Interviewer: What is the starting design, and how does it sit against its target, a DUF3558 family protein from Rhodococcus?

Target: MGSPVAELWDPCSLPADVLLSVEVEPEPRNATTQQQGDYQWKFCTFELEQSLLTVFSTTTPFDDVAADVRATERQPIFVAGEPAVQFLVPEISPIPSCFVSTGRSFGTVQFRVTERSVGTFPISEICASARLLADALADNAN

Starting minibinder: GEEEVVEKAKELYEKYKNGEITAKELLDEEVEYVKDYDEETVIKIFKKMIESVNPNATSPMYMTALSDELNYWRQ

Predicted structure:
Amino acid sequence: MGSPVAELWDPCSLPADVLLSVEVEPEPRNATTQQQGDYQWKFCTFELEQSLLTVFSTTTPFDDVAADVRATERQPIFVAGEPAVQFLVPEISPIPSCFVSTGRSFGTVQFRVTERSVGTFPISEICASARLLADALADNAN
Amino acid sequence: GEEEVVEKAKELYEKYKNGEITAKELLDEEVEYVKDYDEETVIKIFKKMIESVNPNATSPMYMTALSDELNYWRQ
Repeated sequence: MGSPVAELWDPCSLPADVLLSVEVEPEPRNATTQQQGDYQWKFCTFELEQSLLTVFSTTTPFDDVAADVRATERQPIFVAGEPAVQFLVPEISPIPSCFVSTGRSFGTVQFRVTERSVGTFPISEICASARLLADALADNAN
Repeated sequence: GEEEVVEKAKELYEKYKNGEITAKELLDEEVEYVKDYDEETVIKIFKKMIESVNPNATSPMYMTALSDELNYWRQ
């Protein structure tokens, strides 16, 4: 059961200078706020040269995001000194992507790096990008 | 309108699952069908598509699918 919606951080609020420091285009490509079941989600998509970064903010508890049965290759990691989990979700998405999720008082923040063109990068490079971006951005994702 | 696009999407998804088309072909066709709509309408259409082909998706699975459709649409 997630936290009340009114306190959910807006991922489109990431500072332009922080995004530019890791070569992310600061103008969001798209943004949405959605309710699904008991959980509220906000997500914001930013462009990189060869990939997309989608940042999710959700009232879904971190343990529930990380334990989703379709998430595979889960790796406990640290992002900006905080516990996080890296994982893949190949059964849901036909586009290669990698997730890095970390817990917040309101629920979960999730960084997803997605290829622009299917089959361009090995998954290890996509995940490395997700970890690098999460590490650079997580202190501003509150 | 929206109902026609949703019915086409269900047909394409079945072809994708059956191996008749690739993931790229599926996504390219979906984008073509919604290319002239505004974002709010596109989100509405994609939500209906996801619900019709995976009515039992958990919230994380649903939002992953929705973000995937939107990210591809805006390429």

Designer: The structures and outcomes here are a structural model's predictions, plausible but untested. The binder's fourth helix lies across the target's strands, meeting target W41, F43, F56 and R112. Its first two helices touch the target loop carrying P94 and I95.

Interviewer: The first candidate has S59N and A65I. Binder S59 touches target Q36 and hydrogen-bonds to W41, while binder A65 grazes target I92. What happens?

Designer: The calculation disfavors it and finds no reliable placement. Both side chains grow, so crowding is possible, but neither can be singled out.

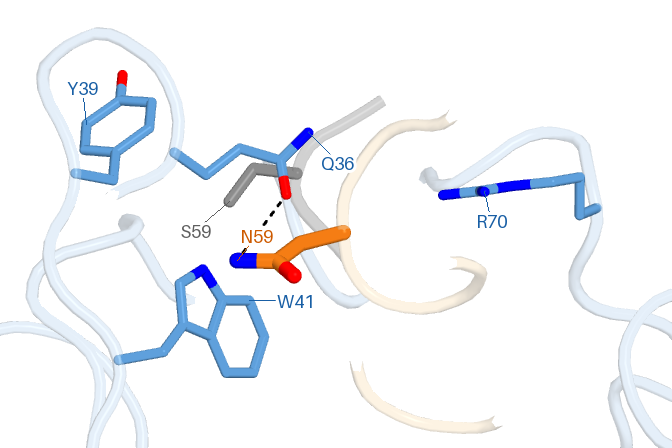
S59N near target Q36, Y39, W41 and R70, with the old side chain gray, the new one orange and target residues blue. In every panel, a dashed line is a polar contact in that particular model; the discussion ignores those that don't recur across predictions.

Interviewer: And M61Q with S67A? Binder M61 rests against target R70 and I92; binder S67 touches target F43 and F56 and hydrogen-bonds to R112.

Designer: This pair is favored and becomes the incumbent, the design to beat. Q61 keeps methionine's contacts and adds hydrogen bonds to target D68 and R70. A67 gives up the R112 bond but stays against the phenylalanines, which probably suit a methyl group. Either mutation could account for the gain.

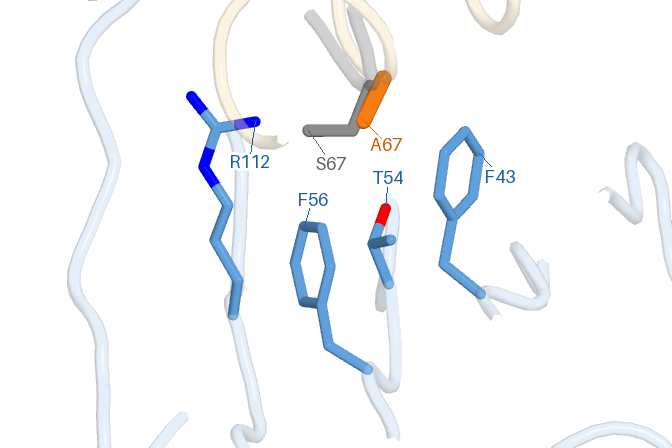
S67A beside target F43, T54, F56 and R112.

Interviewer: What about Q61D and Y72Q? Binder Q61 has those new bonds, and binder Y72 skims target R29.

Designer: The calculation strongly disfavors them, with no dependable binding arrangement. A shorter, negative side chain at 61 might be repelled by target D68, though Y72Q may contribute.

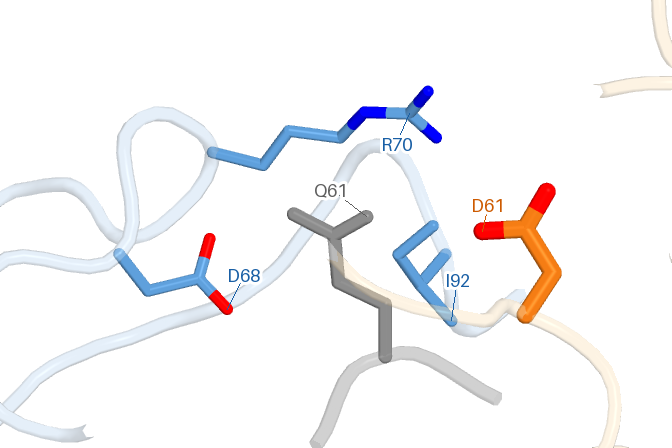
Q61D overlaid on the incumbent's pose, with target D68, R70 and I92.

Interviewer: Take Y16I, N56V and M63F. Binder Y16 touches target P94, N56 brushes target R70, and M63 lies against target Q34, W41 and F43.

Designer: They are heavily disfavored, and the placement becomes uncertain. A rigid ring may not fit where flexible methionine does, but the other mutations confound that reading.

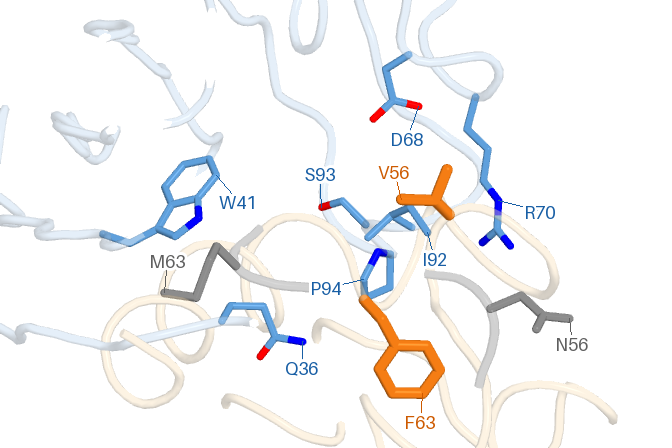
M63F and N56V overlaid on the incumbent's pose, with target Q36, W41, D68, R70 and I92.

Interviewer: How do A57D, Q61K and D68N fare? Binder A57 grazes target R70, Q61 bonds to target D68 and R70, and the binder's own D68 hydrogen-bonds to target S93 and forms a salt bridge with R112.

Designer: Again the calculation strongly disfavors the candidate and cannot place it reliably. Asparagine cannot form that salt bridge, and lysine would bring positive charge near target R70. Both are plausible costs.

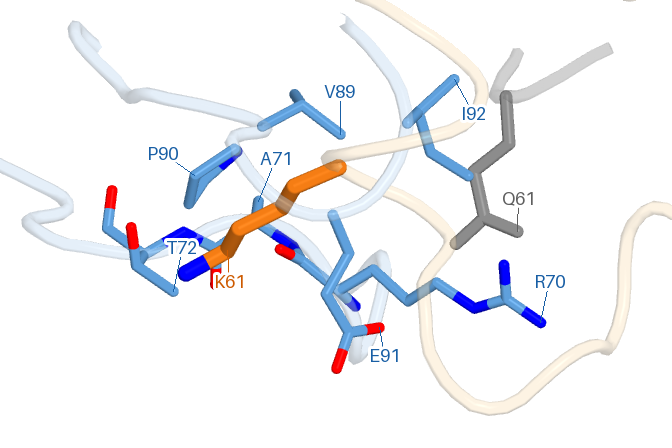
Q61K overlaid on the incumbent's pose, near target R70, E91 and I92.

Interviewer: Consider K24E, K47R and N54Y. Binder K24 has no stable contact, K47 hydrogen-bonds to target Q34, and N54 to target R70.

Designer: The calculation favors these, and all are carried forward. E24 bonds to the backbone of target V118. R47 bonds to target Q34, Q36 and the Q35 backbone, as arginine's broad tip allows. Y54 leans against target I92 and bonds to its backbone. These added anchors probably help, in unknown shares.

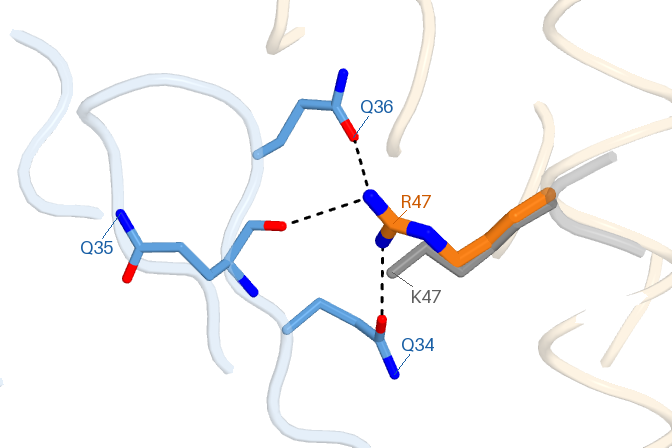
K47R beside target Q34, Q35 and Q36.

Interviewer: What of N56D, Y62V and T64S? Binder N56 now has no lasting contact, Y62 touches target Q36, and T64 nestles against target I92 and F99.

Designer: The result is about level, so the incumbent stays. D56 forms a salt bridge with target R70, and V62 still meets Q36. S64 bonds to target S93 and R112 but leaves I92, while binder R47 and Y54 lose hydrogen bonds. Gains and losses may cancel.

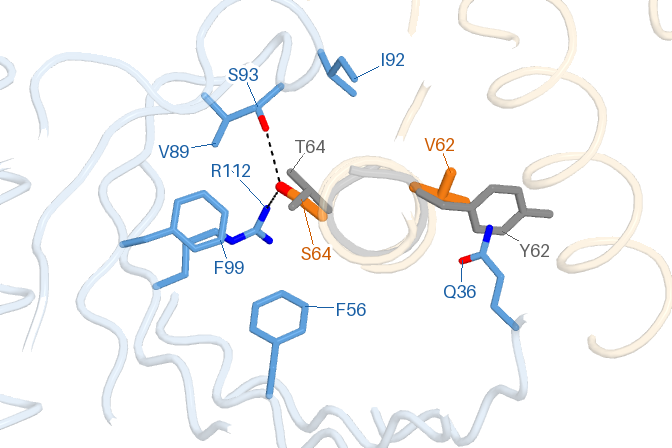
T64S and Y62V, with target Q36, I92, S93, F99 and R112.

Interviewer: And Y62V alone, replacing the ring beside target Q36?

Designer: It is neither favored nor disfavored, and is not kept. Valine maintains the contact, so the ring seems dispensable, although binder N71 loses some contact with target T45 and T54.

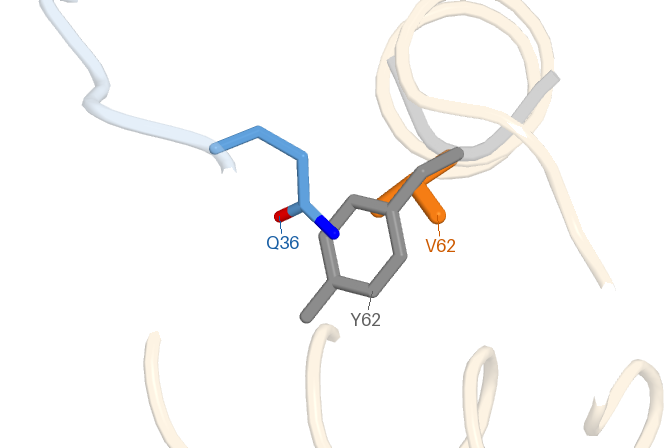
Y62V next to target Q36.

Interviewer: Next come M49A, T64S and R74K. Binder M49 has no regular target contact, T64 meets target I92 and F99, and R74 rests against target N30.

Designer: This combination is disfavored. S64 again leaves I92, K74 only brushes target R29 and N30, and A49 stays clear of the target. Lost packing, possibly within the binder too, may be responsible.

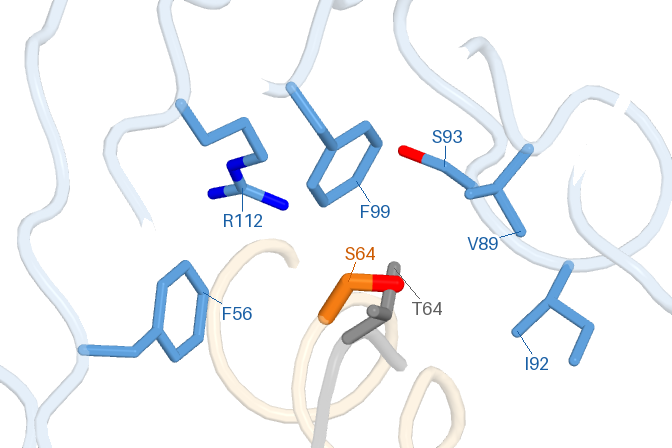
T64S among target F56, I92, S93, F99 and R112.

Interviewer: What does Y54D do? The binder's tyrosine touches target I92 and bonds to its backbone.

Designer: The calculation disfavors it. D54 gains a salt bridge with target R70 but abandons I92, and binder Q61 loses its bond to target D68. With just one mutation, this suggests the tyrosine's hold on the loop is worth more than the charge pair.

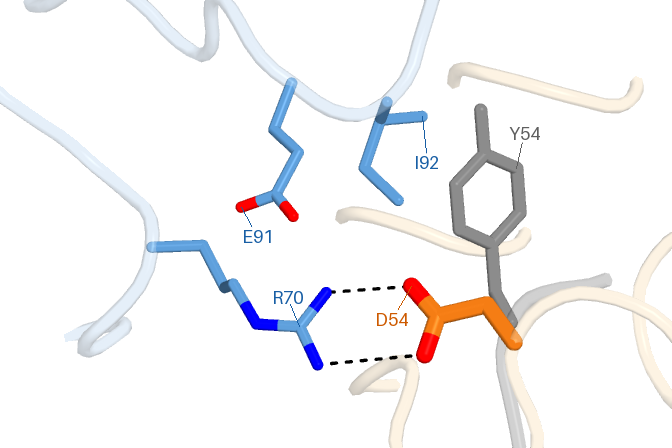
Y54D near target R70, E91 and I92.

Interviewer: And Y13W, where the binder's first-helix tyrosine makes no consistent target contact?

Designer: Tryptophan is favored, giving a new incumbent. W13 reaches target P94, and binder Y54 gains a bond to the backbone of target E91. Aromatic faces pair well with proline, so the larger ring likely helps by closing that gap.

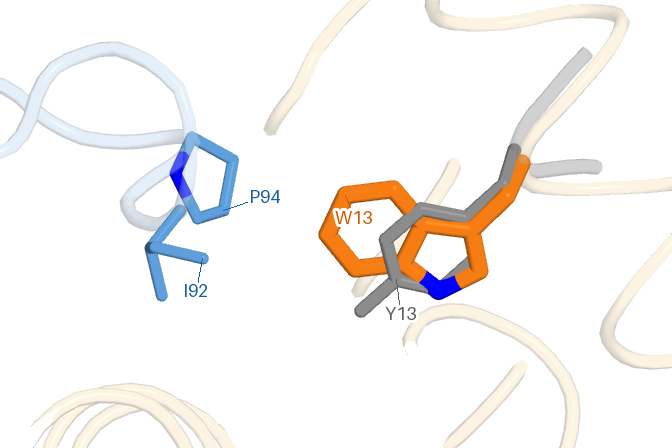
Y13W beside target I92 and P94.

Interviewer: How about Q61V, D68L and Y72V? Binder Q61 bonds to target D68 and R70, binder D68 engages target S93 and R112, and Y72 now skims target I95.

Designer: That set is disfavored by the calculation. V61 still touches target R70 and I92, and L68 lies against target S93, P94 and R112, but neither side chain can hydrogen-bond. V72 has no firm contact. Nonpolar replacements probably leave the target's charged groups poorly partnered.

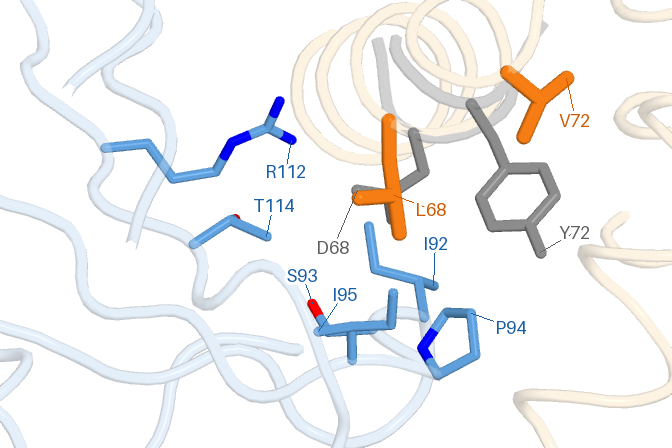
D68L and Y72V, with target S93, P94, I95 and R112.

Interviewer: What about N18D with T64S? Binder N18 has no persistent target contact; T64 touches target I92 and F99 and makes a backbone hydrogen bond with R112.

Designer: The pair is disfavored. D18 stays off the target. S64 adds a bond to R112 but loses I92, and binder D68 loses target S93. Threonine's methyl may matter, yet T64S also appears in a level candidate, so it cannot take all the blame.

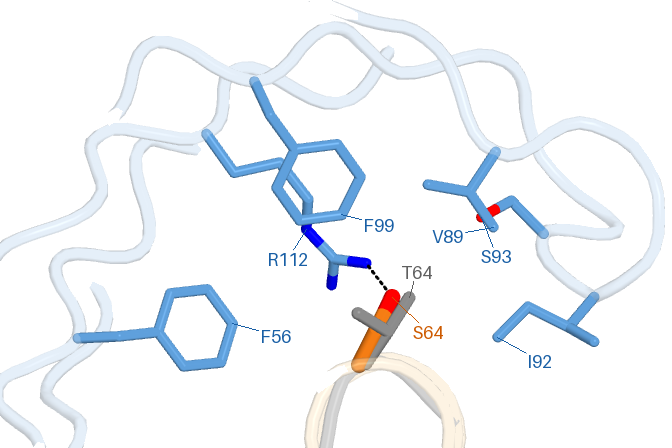
T64S with target I92, S93, F99 and R112.

Interviewer: And R74K alone, where the binder's arginine meets target N30?

Designer: The calculation is essentially indifferent, and arginine stays. Lysine keeps the contact, suggesting either long, positive side chain serves.

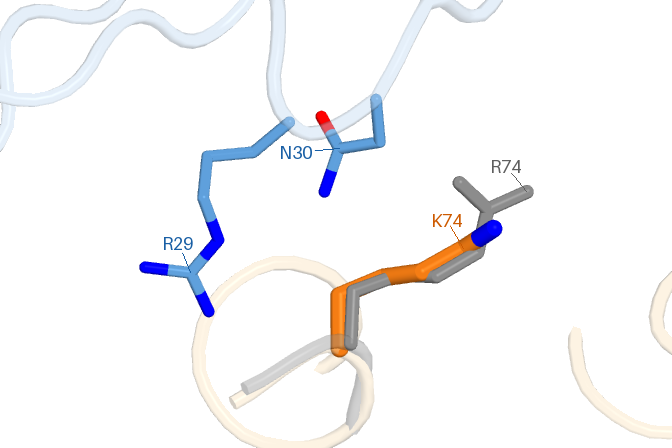
R74K near target R29 and N30.

Interviewer: Suppose N18D, M49A and N56D come together. None of those binder residues holds a steady target contact.

Designer: They are strongly disfavored. Only D56 reaches the target, grazing R70, while binder Y54, Q61 and T64 each lose an interaction. The contacts hardly explain so large a drop; the binder's own fold may be disturbed.

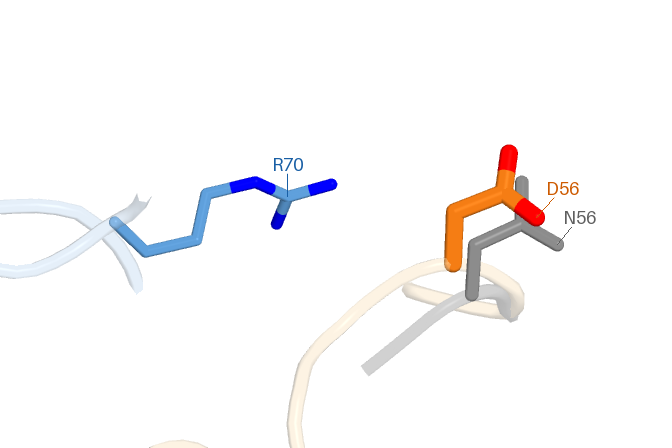
N56D beside target R70.

Interviewer: What happens with E39D and T64I? Binder E39 brushes target A31, and T64 sits against target I92 and F99, with its backbone bond to R112.

Designer: The calculation disfavors them by a wide margin. D39 has no stable contact. I64 keeps I92 and F99 and adds target V69 and V89, but the R112 bond disappears and neighboring contacts rearrange. Isoleucine may be too bulky, though its effect is not isolated.

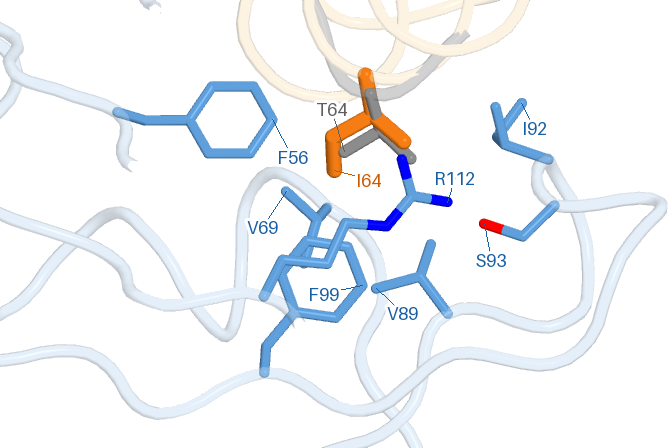
T64I among target V69, V89, I92, F99 and R112.

Interviewer: Which design comes out best overall?

Designer: The one carrying Y13W, K24E, K47R, N54Y, M61Q and S67A. It is strongly favored over the start, and its interface is predicted with confidence.

Final design: GEEEVVEKAKELWEKYKNGEITAEELLDEEVEYVKDYDEETVIKIFRKMIESVYPNATSPQYMTALADELNYWRQ

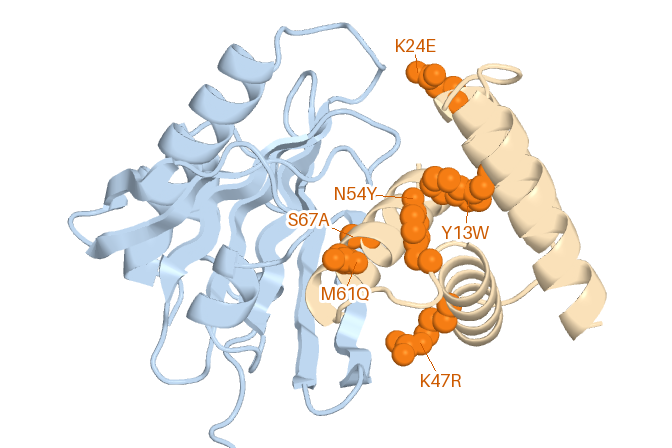
The final complex, with the target pale blue, the binder pale orange and side chains that differ from the start as orange spheres.

Interviewer: So what does this target want from a binder?

Designer: The predictions favor a helix with nonpolar side chains, binder M63, L66, A67 and L70, covering target W41, F43 and F56. Polar partners surround them: binder Q61 for target D68 and R70, binder D68 for target S93 and R112, R47 for the target's glutamines, and N71 for target T45 and T54. Binder T64 fits against target I92 and F99, and E24 reaches target V118.

Single mutations give the clearest evidence, favoring aromatic W13 and Y54 against the target's E91 to P94 loop, while binder positions 62 and 74 tolerate the replacements tried. Grouped mutations suggest avoiding charge at binder position 61, loss of the acid at 68, and extra bulk at 59, 63 or 64. They also caution against treating positions away from the target, such as 18 and 49, as free to change.